Interviewer: The target is a DUF6514 family protein from Eubacteriales: MLFNKVYVGEAVENTLQIQYFVIQRENFYGIGLEEATERGILCDYEYFTEEQEEALEVAKMLQQGSVTLTSMTEILDDYIQ

The starting antibody Fv, numbered sequentially along each chain, is: VH: QVQLQESGPGLVKPSETLSLTCTVSGFIDDFQESHWVRQAPGKGLEWLGVIDYEGDSDYNTPFTSRLTISVDTSKNQFSLKLSSVTAADTAVYYCAREEFNSLAHWGQGTLVTVSS VL: EIVLTQSPDFQSVTPKEKVTITCRASQSILNQLHWYQQKPDQSPKLLIKHTNQLMSGIPSRFSGSGSGTDFTLTINSLEAEDAATYYCQQSFGYRRTFGQGTKLEIK

Modelled complex:
């Protein structure tokens, strides 16, 4: 299903280039991470709120912490719980 | 590196269907969206539509009744079909692929001429 | 539909001069505005993504700025190779739109 992405910021962790997005589908909001790799761009998207401001805050926190795809799911699971 | 190559007939008769295929090579992430863009001779870029890896698509408003975009993930291909063409559909057709929500990769373009 | 209006449509410019191209959106598109360069008989080339992020390999004389509805592409010291048509494009909605283009020529 098509969705909207709003760029929040980026981080470079070691050789990883990571971009952070707020994503939206209908009334649901979440975050997306897109990492550059040797082979191409890898992505992961997680919806968790109906409030855009909350998604923006979480995306900024992930960006400031240089969170990568490998740690995003665990961090979001802890946040939601 | 991601590379795109358009293929299909360069000449199409009026009232028939224009059909193009874009072959994507290199590493392909399932979440990156694929687009068709065209450019009539001497004119600007015209966005035609987008498709995702699940096959969900959206089209530019004037084309909603004539345009179908499809994807074949097993072949790393996506395709365009434009029905009932006229001379106004003569253009260079580009396929493009997103990275970071911007059109980072473009095919070289293929001219399609609609003529009797 | 989100309409992007570029200004000017055409500009003839002396080398080494500063060039400014504007793009105005019909509604706020936040920072979701990208700039492309197209030289004659070539595919468009992404120059700047997300308003101000210069793509790798693009000369530093290119820069972008703006937010919301008003965006600017700047070439600080024009080179002969910069003669091209420039397009802005928005990705705020599913349905992308391009500006009408700005053609730069060298005097």

Designer: All structures and binding effects here are computed estimates, untested by experiment.

Interviewer: With H: and L: marking the antibody's heavy and light chains, and target residues unprefixed, is binding up, down or flat after H:F100L?

Designer: Far down, by prediction. H:Phe100 lies against Gln19, Phe21, Glu34, Ala36 and Ile41. Leucine probably cannot cover this strand surface as the broad ring does.

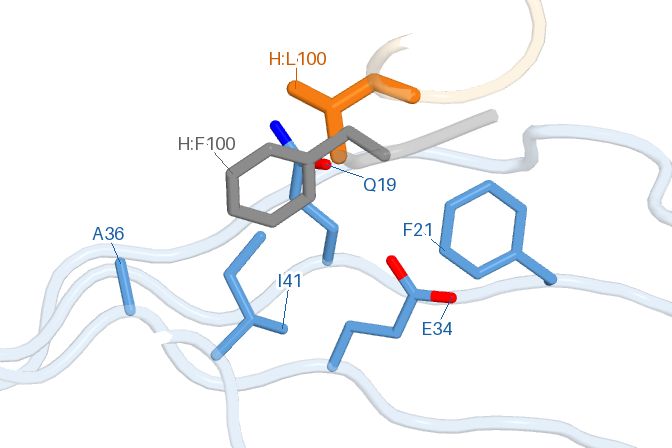
H:F100L near Gln19, Phe21 and Ile41, with the old side chain gray, the new orange and target residues blue. In every panel, a dashed line is a polar contact in that particular model; some don't hold up in repeat predictions, and the text doesn't count them.

Interviewer: Might H:D52Y/H:E54Y/H:S57E bind more poorly?

Designer: Yes, much poorer binding is expected. In CDR-H2, H:Asp52 and H:Glu54 hydrogen-bond to the Met1 backbone, while H:Ser57 only grazes Leu2. Bulky tyrosines may disrupt those bonds, but no single change can be blamed.

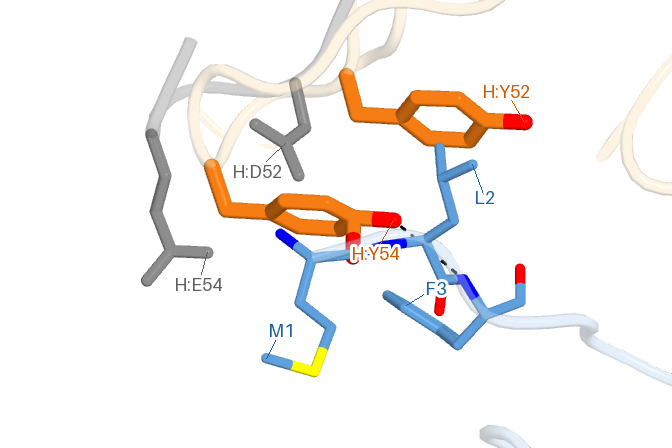
H:D52Y/H:E54Y beside Met1, Leu2 and Phe3.

Interviewer: Would H:E33Y/L:Y94L outcompete the template, our best design so far?

Designer: Plausibly not; they are predicted to be evenly matched, so the template stays. H:Tyr33 gains Leu2 packing and a bond to the Phe3 backbone. L:Leu94 keeps tyrosine's contacts with Leu2, Phe3 and Asn4, trading a bond to the Leu2 backbone for one from its own backbone to Asn4. L:Asn31 loses its Tyr7 bond, so gains and losses may cancel.

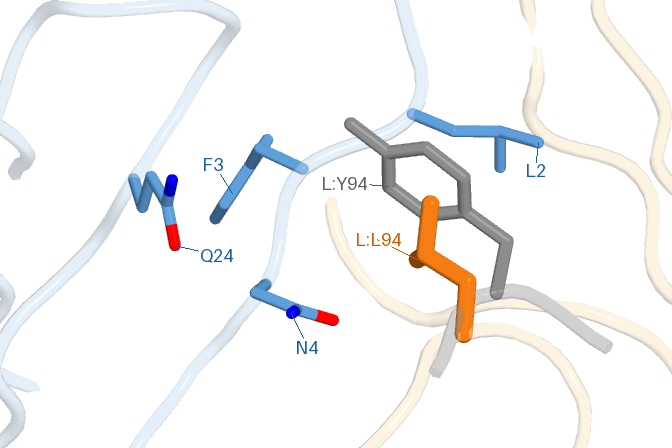
L:Y94L beside Leu2, Phe3 and Asn4.

Interviewer: Is H:E99V a tighter or looser binder than the template?

Designer: Much looser, as modelled. H:Glu99 in CDR-H3 rests against Ile41. Short, branched valine might lose that reach or distort the loop, but the variant has no reliable placement to show which.

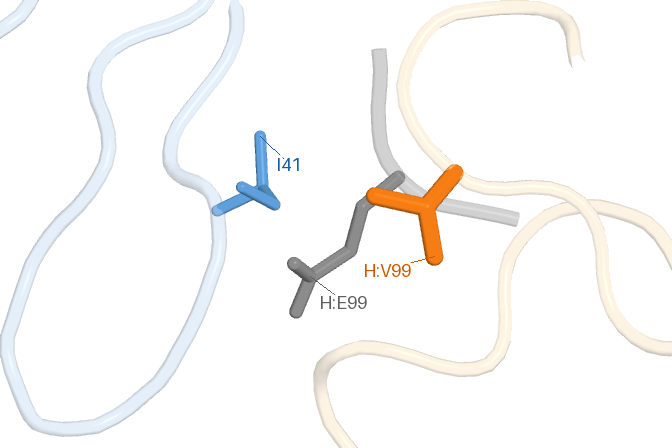
H:E99V beside Ile41.

Interviewer: Can L:Y94R be regarded as beneficial?

Designer: No, it is predicted to be strongly detrimental. L:Tyr94 in CDR-L3 covers Leu2, Phe3 and Asn4, a largely hydrophobic patch that probably accommodates a charge poorly.

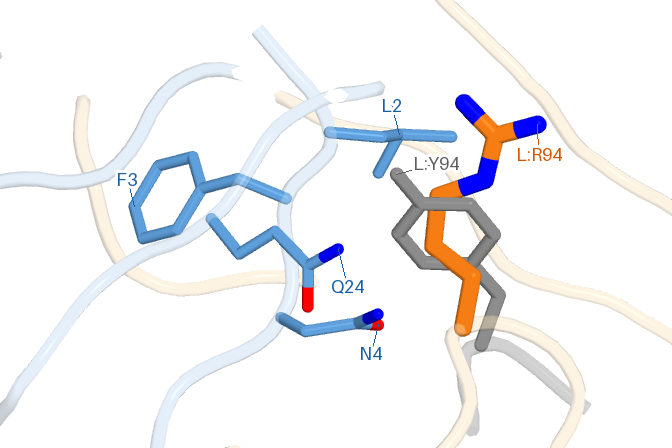
L:Y94R beside Leu2, Phe3 and Asn4.

Interviewer: Up, down or flat after H:D56I?

Designer: Predicted binding is sharply down. H:Asp56 touches Met1 and hydrogen-bonds to its backbone. Nonpolar isoleucine may be a poor neighbor for this polar chain end.

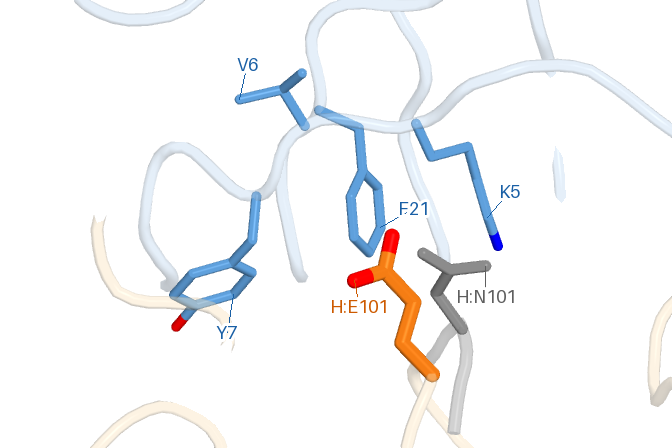
H:D56I beside Met1 and Leu2.

Interviewer: Might H:F27T/H:N101E bind more poorly?

Designer: Yes, far poorer binding is expected. H:Phe27 leans on Arg39 and Gly40, and H:Asn101 bonds to the Lys5 backbone. Threonine offers less surface and glutamate lacks asparagine's donor group; either could matter.

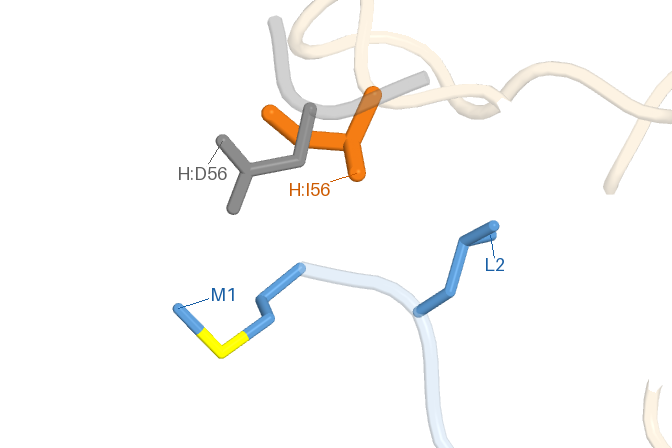
H:N101E beside Lys5, Val6, Tyr7 and Phe21.

Interviewer: Would H:D52E/L:Y94M outcompete the template?

Designer: Plausibly not; the predictions are level, and neither change is kept. H:Glu52 preserves the Met1 bond, while L:Met94 still covers Leu2 and Phe3 without tyrosine's hydrogen bond. H:Asp56 loses its Met1 bond but gains Leu2 contact, suggesting that this bond alone does not explain its importance.

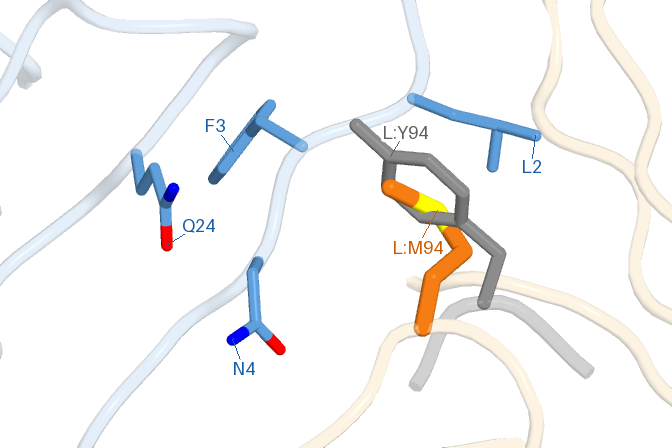
L:Y94M beside Leu2, Phe3 and Asn4.

Interviewer: Is H:D56F/H:F100N tighter or looser?

Designer: Looser, by prediction. It removes both the aspartate at Met1 and the ring over the strands. The drop is smaller than with either earlier single change at these positions, which the contacts do not explain.

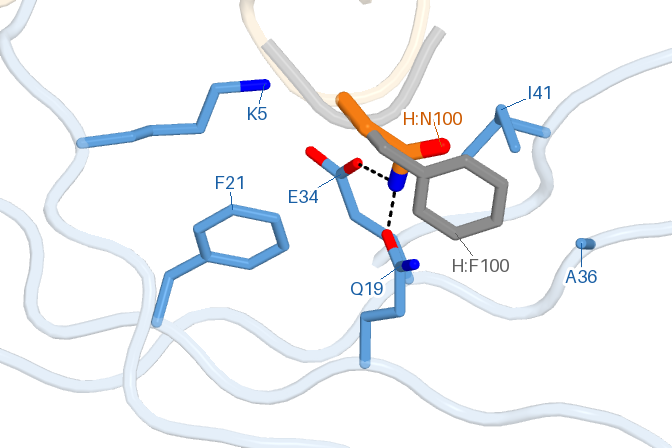
H:F100N near Gln19, Phe21 and Ile41.

Interviewer: Is H:Q32M/H:D56T/H:E99L beneficial?

Designer: No, it is expected to be very harmful. H:Gln32 only brushes the target, whereas H:Asp56 meets Met1 and H:Glu99 meets Ile41. Those two have each been sensitive alone, making them the likelier causes.

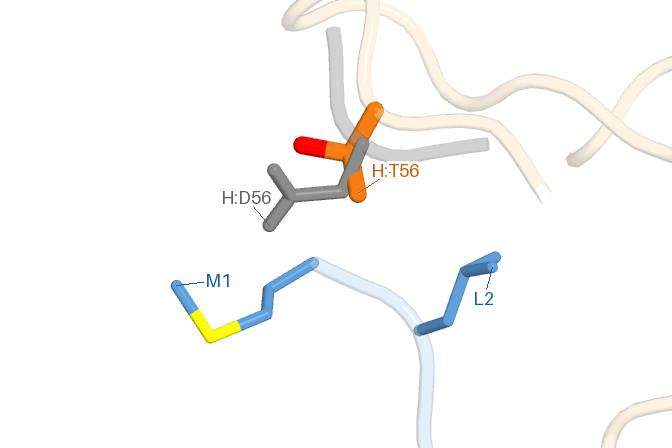
H:D56T beside Met1 and Leu2.

Interviewer: Where does binding go after H:F27V/L:Q53Y/L:G93L?

Designer: Far down, as computed. The variant gives up the ring against Arg39 and Gly40, and the CDR-L2 glutamine that hydrogen-bonds to Tyr7 and Gln19. It also adds bulk near Asn4. These effects cannot be separated.

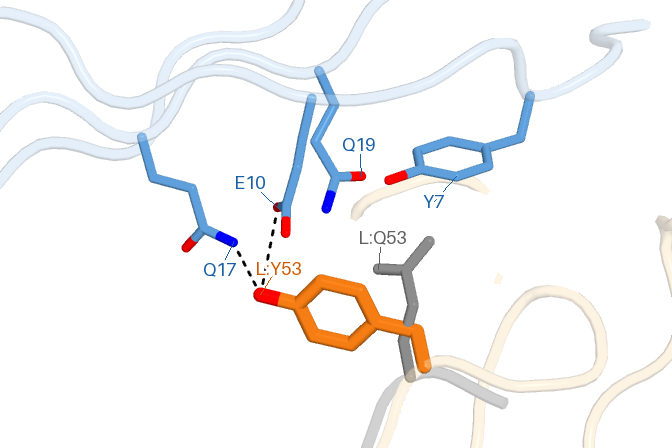
L:Q53Y near Tyr7, Glu10 and Gln19.

Interviewer: Might L:Y94D bind more poorly?

Designer: Yes, poorer binding is expected. Aspartate offers little surface to replace tyrosine against Leu2 and Phe3. Together with the arginine variant, this suggests that neither charge suits the patch.

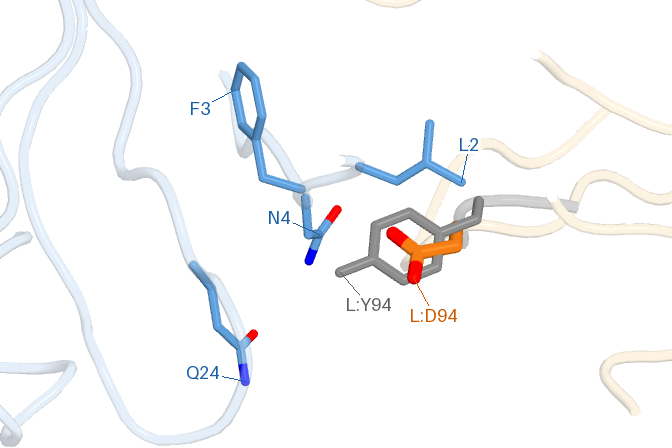
L:Y94D beside Leu2, Phe3 and Asn4.

Interviewer: Would H:V50W/H:E99M outcompete the template?

Designer: No, it is predicted to lose badly. Tryptophan may crowd Leu2 where H:Val50 fits, and the glutamate beside Ile41 is gone again. How this variant sits on the target is uncertain.

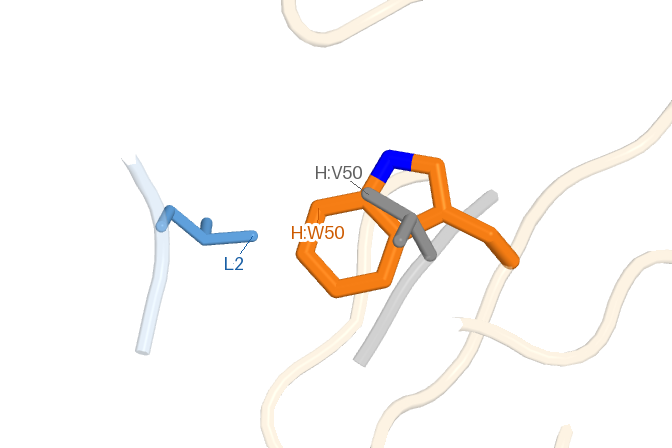
H:V50W beside Leu2.

Interviewer: Is H:E33N/L:S91A tighter or looser?

Designer: Tighter, as modelled, and it becomes the template. H:Asn33 only skims Leu2, much as glutamate does, and L:Ala91 comes just within reach of Lys5. Elsewhere, H:Glu98 gains a salt bridge with Lys5, so the pair may act indirectly.

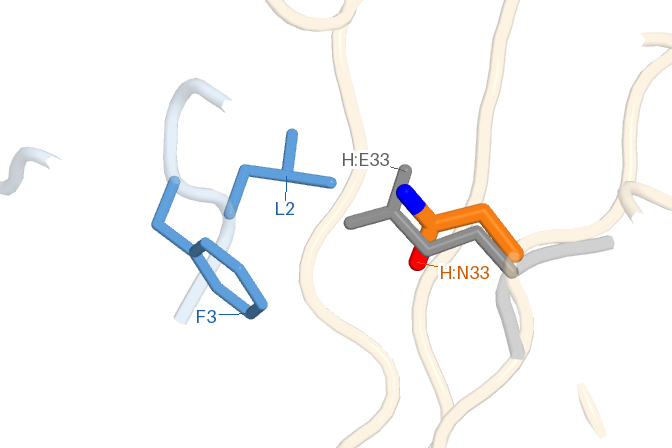
H:E33N beside Leu2 and Phe3.

Interviewer: Can L:G93Y be regarded as beneficial?

Designer: Yes, a benefit is predicted, and it is carried forward. Like glycine, tyrosine hardly reaches Asn4. However, L:Leu30 and L:Phe92 gain Val6 contact, and the L:Tyr94 backbone bonds to Asn4, perhaps because CDR-L3 settles differently. The Lys5 salt bridge and some Ala36 and Tyr7 packing disappear, so the contacts give only a partial explanation.

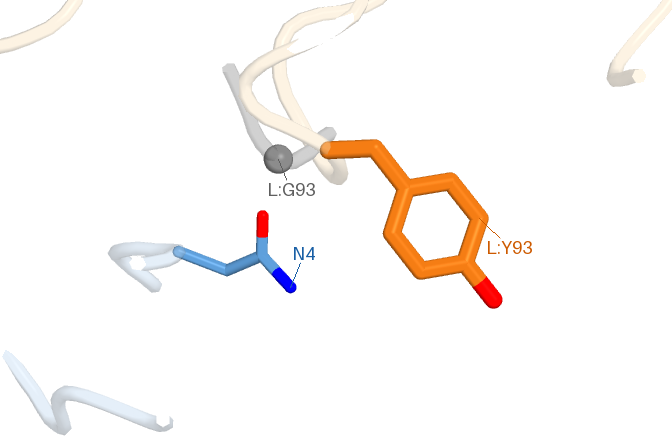
L:G93Y beside Asn4.

Interviewer: Up, down or flat after H:F31N/L:Q32N/L:Y94I?

Designer: Up, by prediction, making this the template. H:Asn31 keeps phenylalanine's Cys43 contact and adds a bond to the Ile41 backbone. L:Asn32 stays against Val6 and now also touches Tyr7 and bonds to its backbone. L:Ile94 retains Leu2 and Phe3 and adds packing against Asn4. The Lys5 salt bridge returns, though L:Asn31 loses its Tyr7 bond. No one change can take the credit.

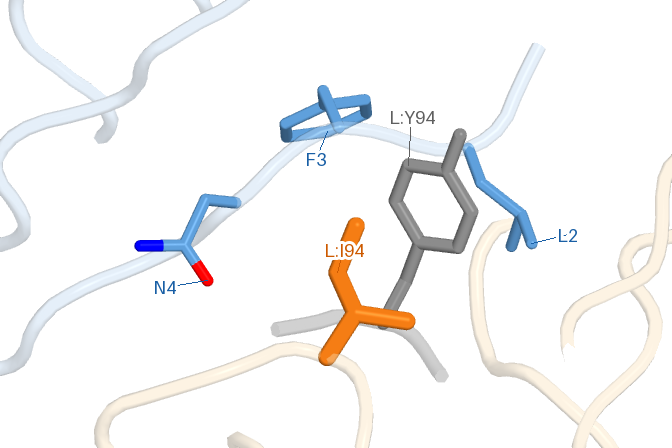
L:Y94I beside Leu2, Phe3 and Asn4.

Interviewer: Which design ranks highest overall?

Designer: The one carrying H:F31N/H:E33N/L:Q32N/L:S91A/L:G93Y/L:Y94I, predicted to bind far better than the start: VH: QVQLQESGPGLVKPSETLSLTCTVSGFIDDNQNSHWVRQAPGKGLEWLGVIDYEGDSDYNTPFTSRLTISVDTSKNQFSLKLSSVTAADTAVYYCAREEFNSLAHWGQGTLVTVSS VL: EIVLTQSPDFQSVTPKEKVTITCRASQSILNNLHWYQQKPDQSPKLLIKHTNQLMSGIPSRFSGSGSGTDFTLTINSLEAEDAATYYCQQAFYIRRTFGQGTKLEIK

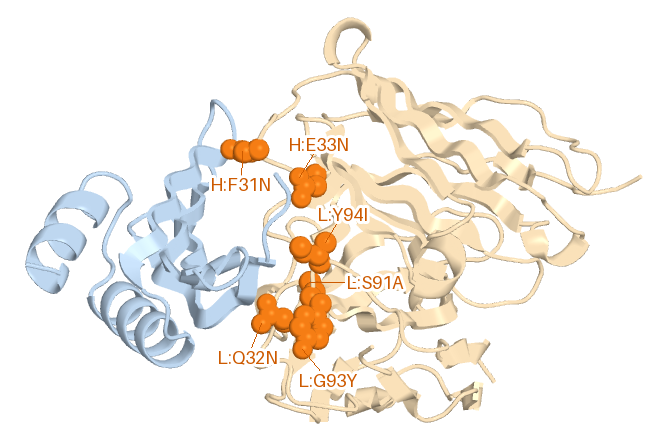
The final complex, with the target pale blue, the binder pale orange and side chains that differ from the start as orange spheres.

Interviewer: What does this target want from a binder?

Designer: The predictions favor an aromatic H:Phe100 over the strands, H:Glu99 beside Ile41, and acidic residues around Met1, particularly H:Asp56. Against Leu2 and Phe3, they favor an uncharged side chain with hydrophobic surface, such as L:Ile94, with L:Tyr93 next to it.

On less direct evidence, they favor short amides that reach the target's backbone, namely H:Asn31, H:Asn101 and L:Asn32. The same holds for H:Phe27 against Arg39, L:Gln53 bonding to Tyr7 and Gln19, H:Glu98 pairing with Lys5, and H:Asn33 together with L:Ala91.

They disfavor a charge in place of L:Ile94, smaller side chains in place of H:Phe100, and hydrophobic replacements for H:Asp56 or H:Glu99.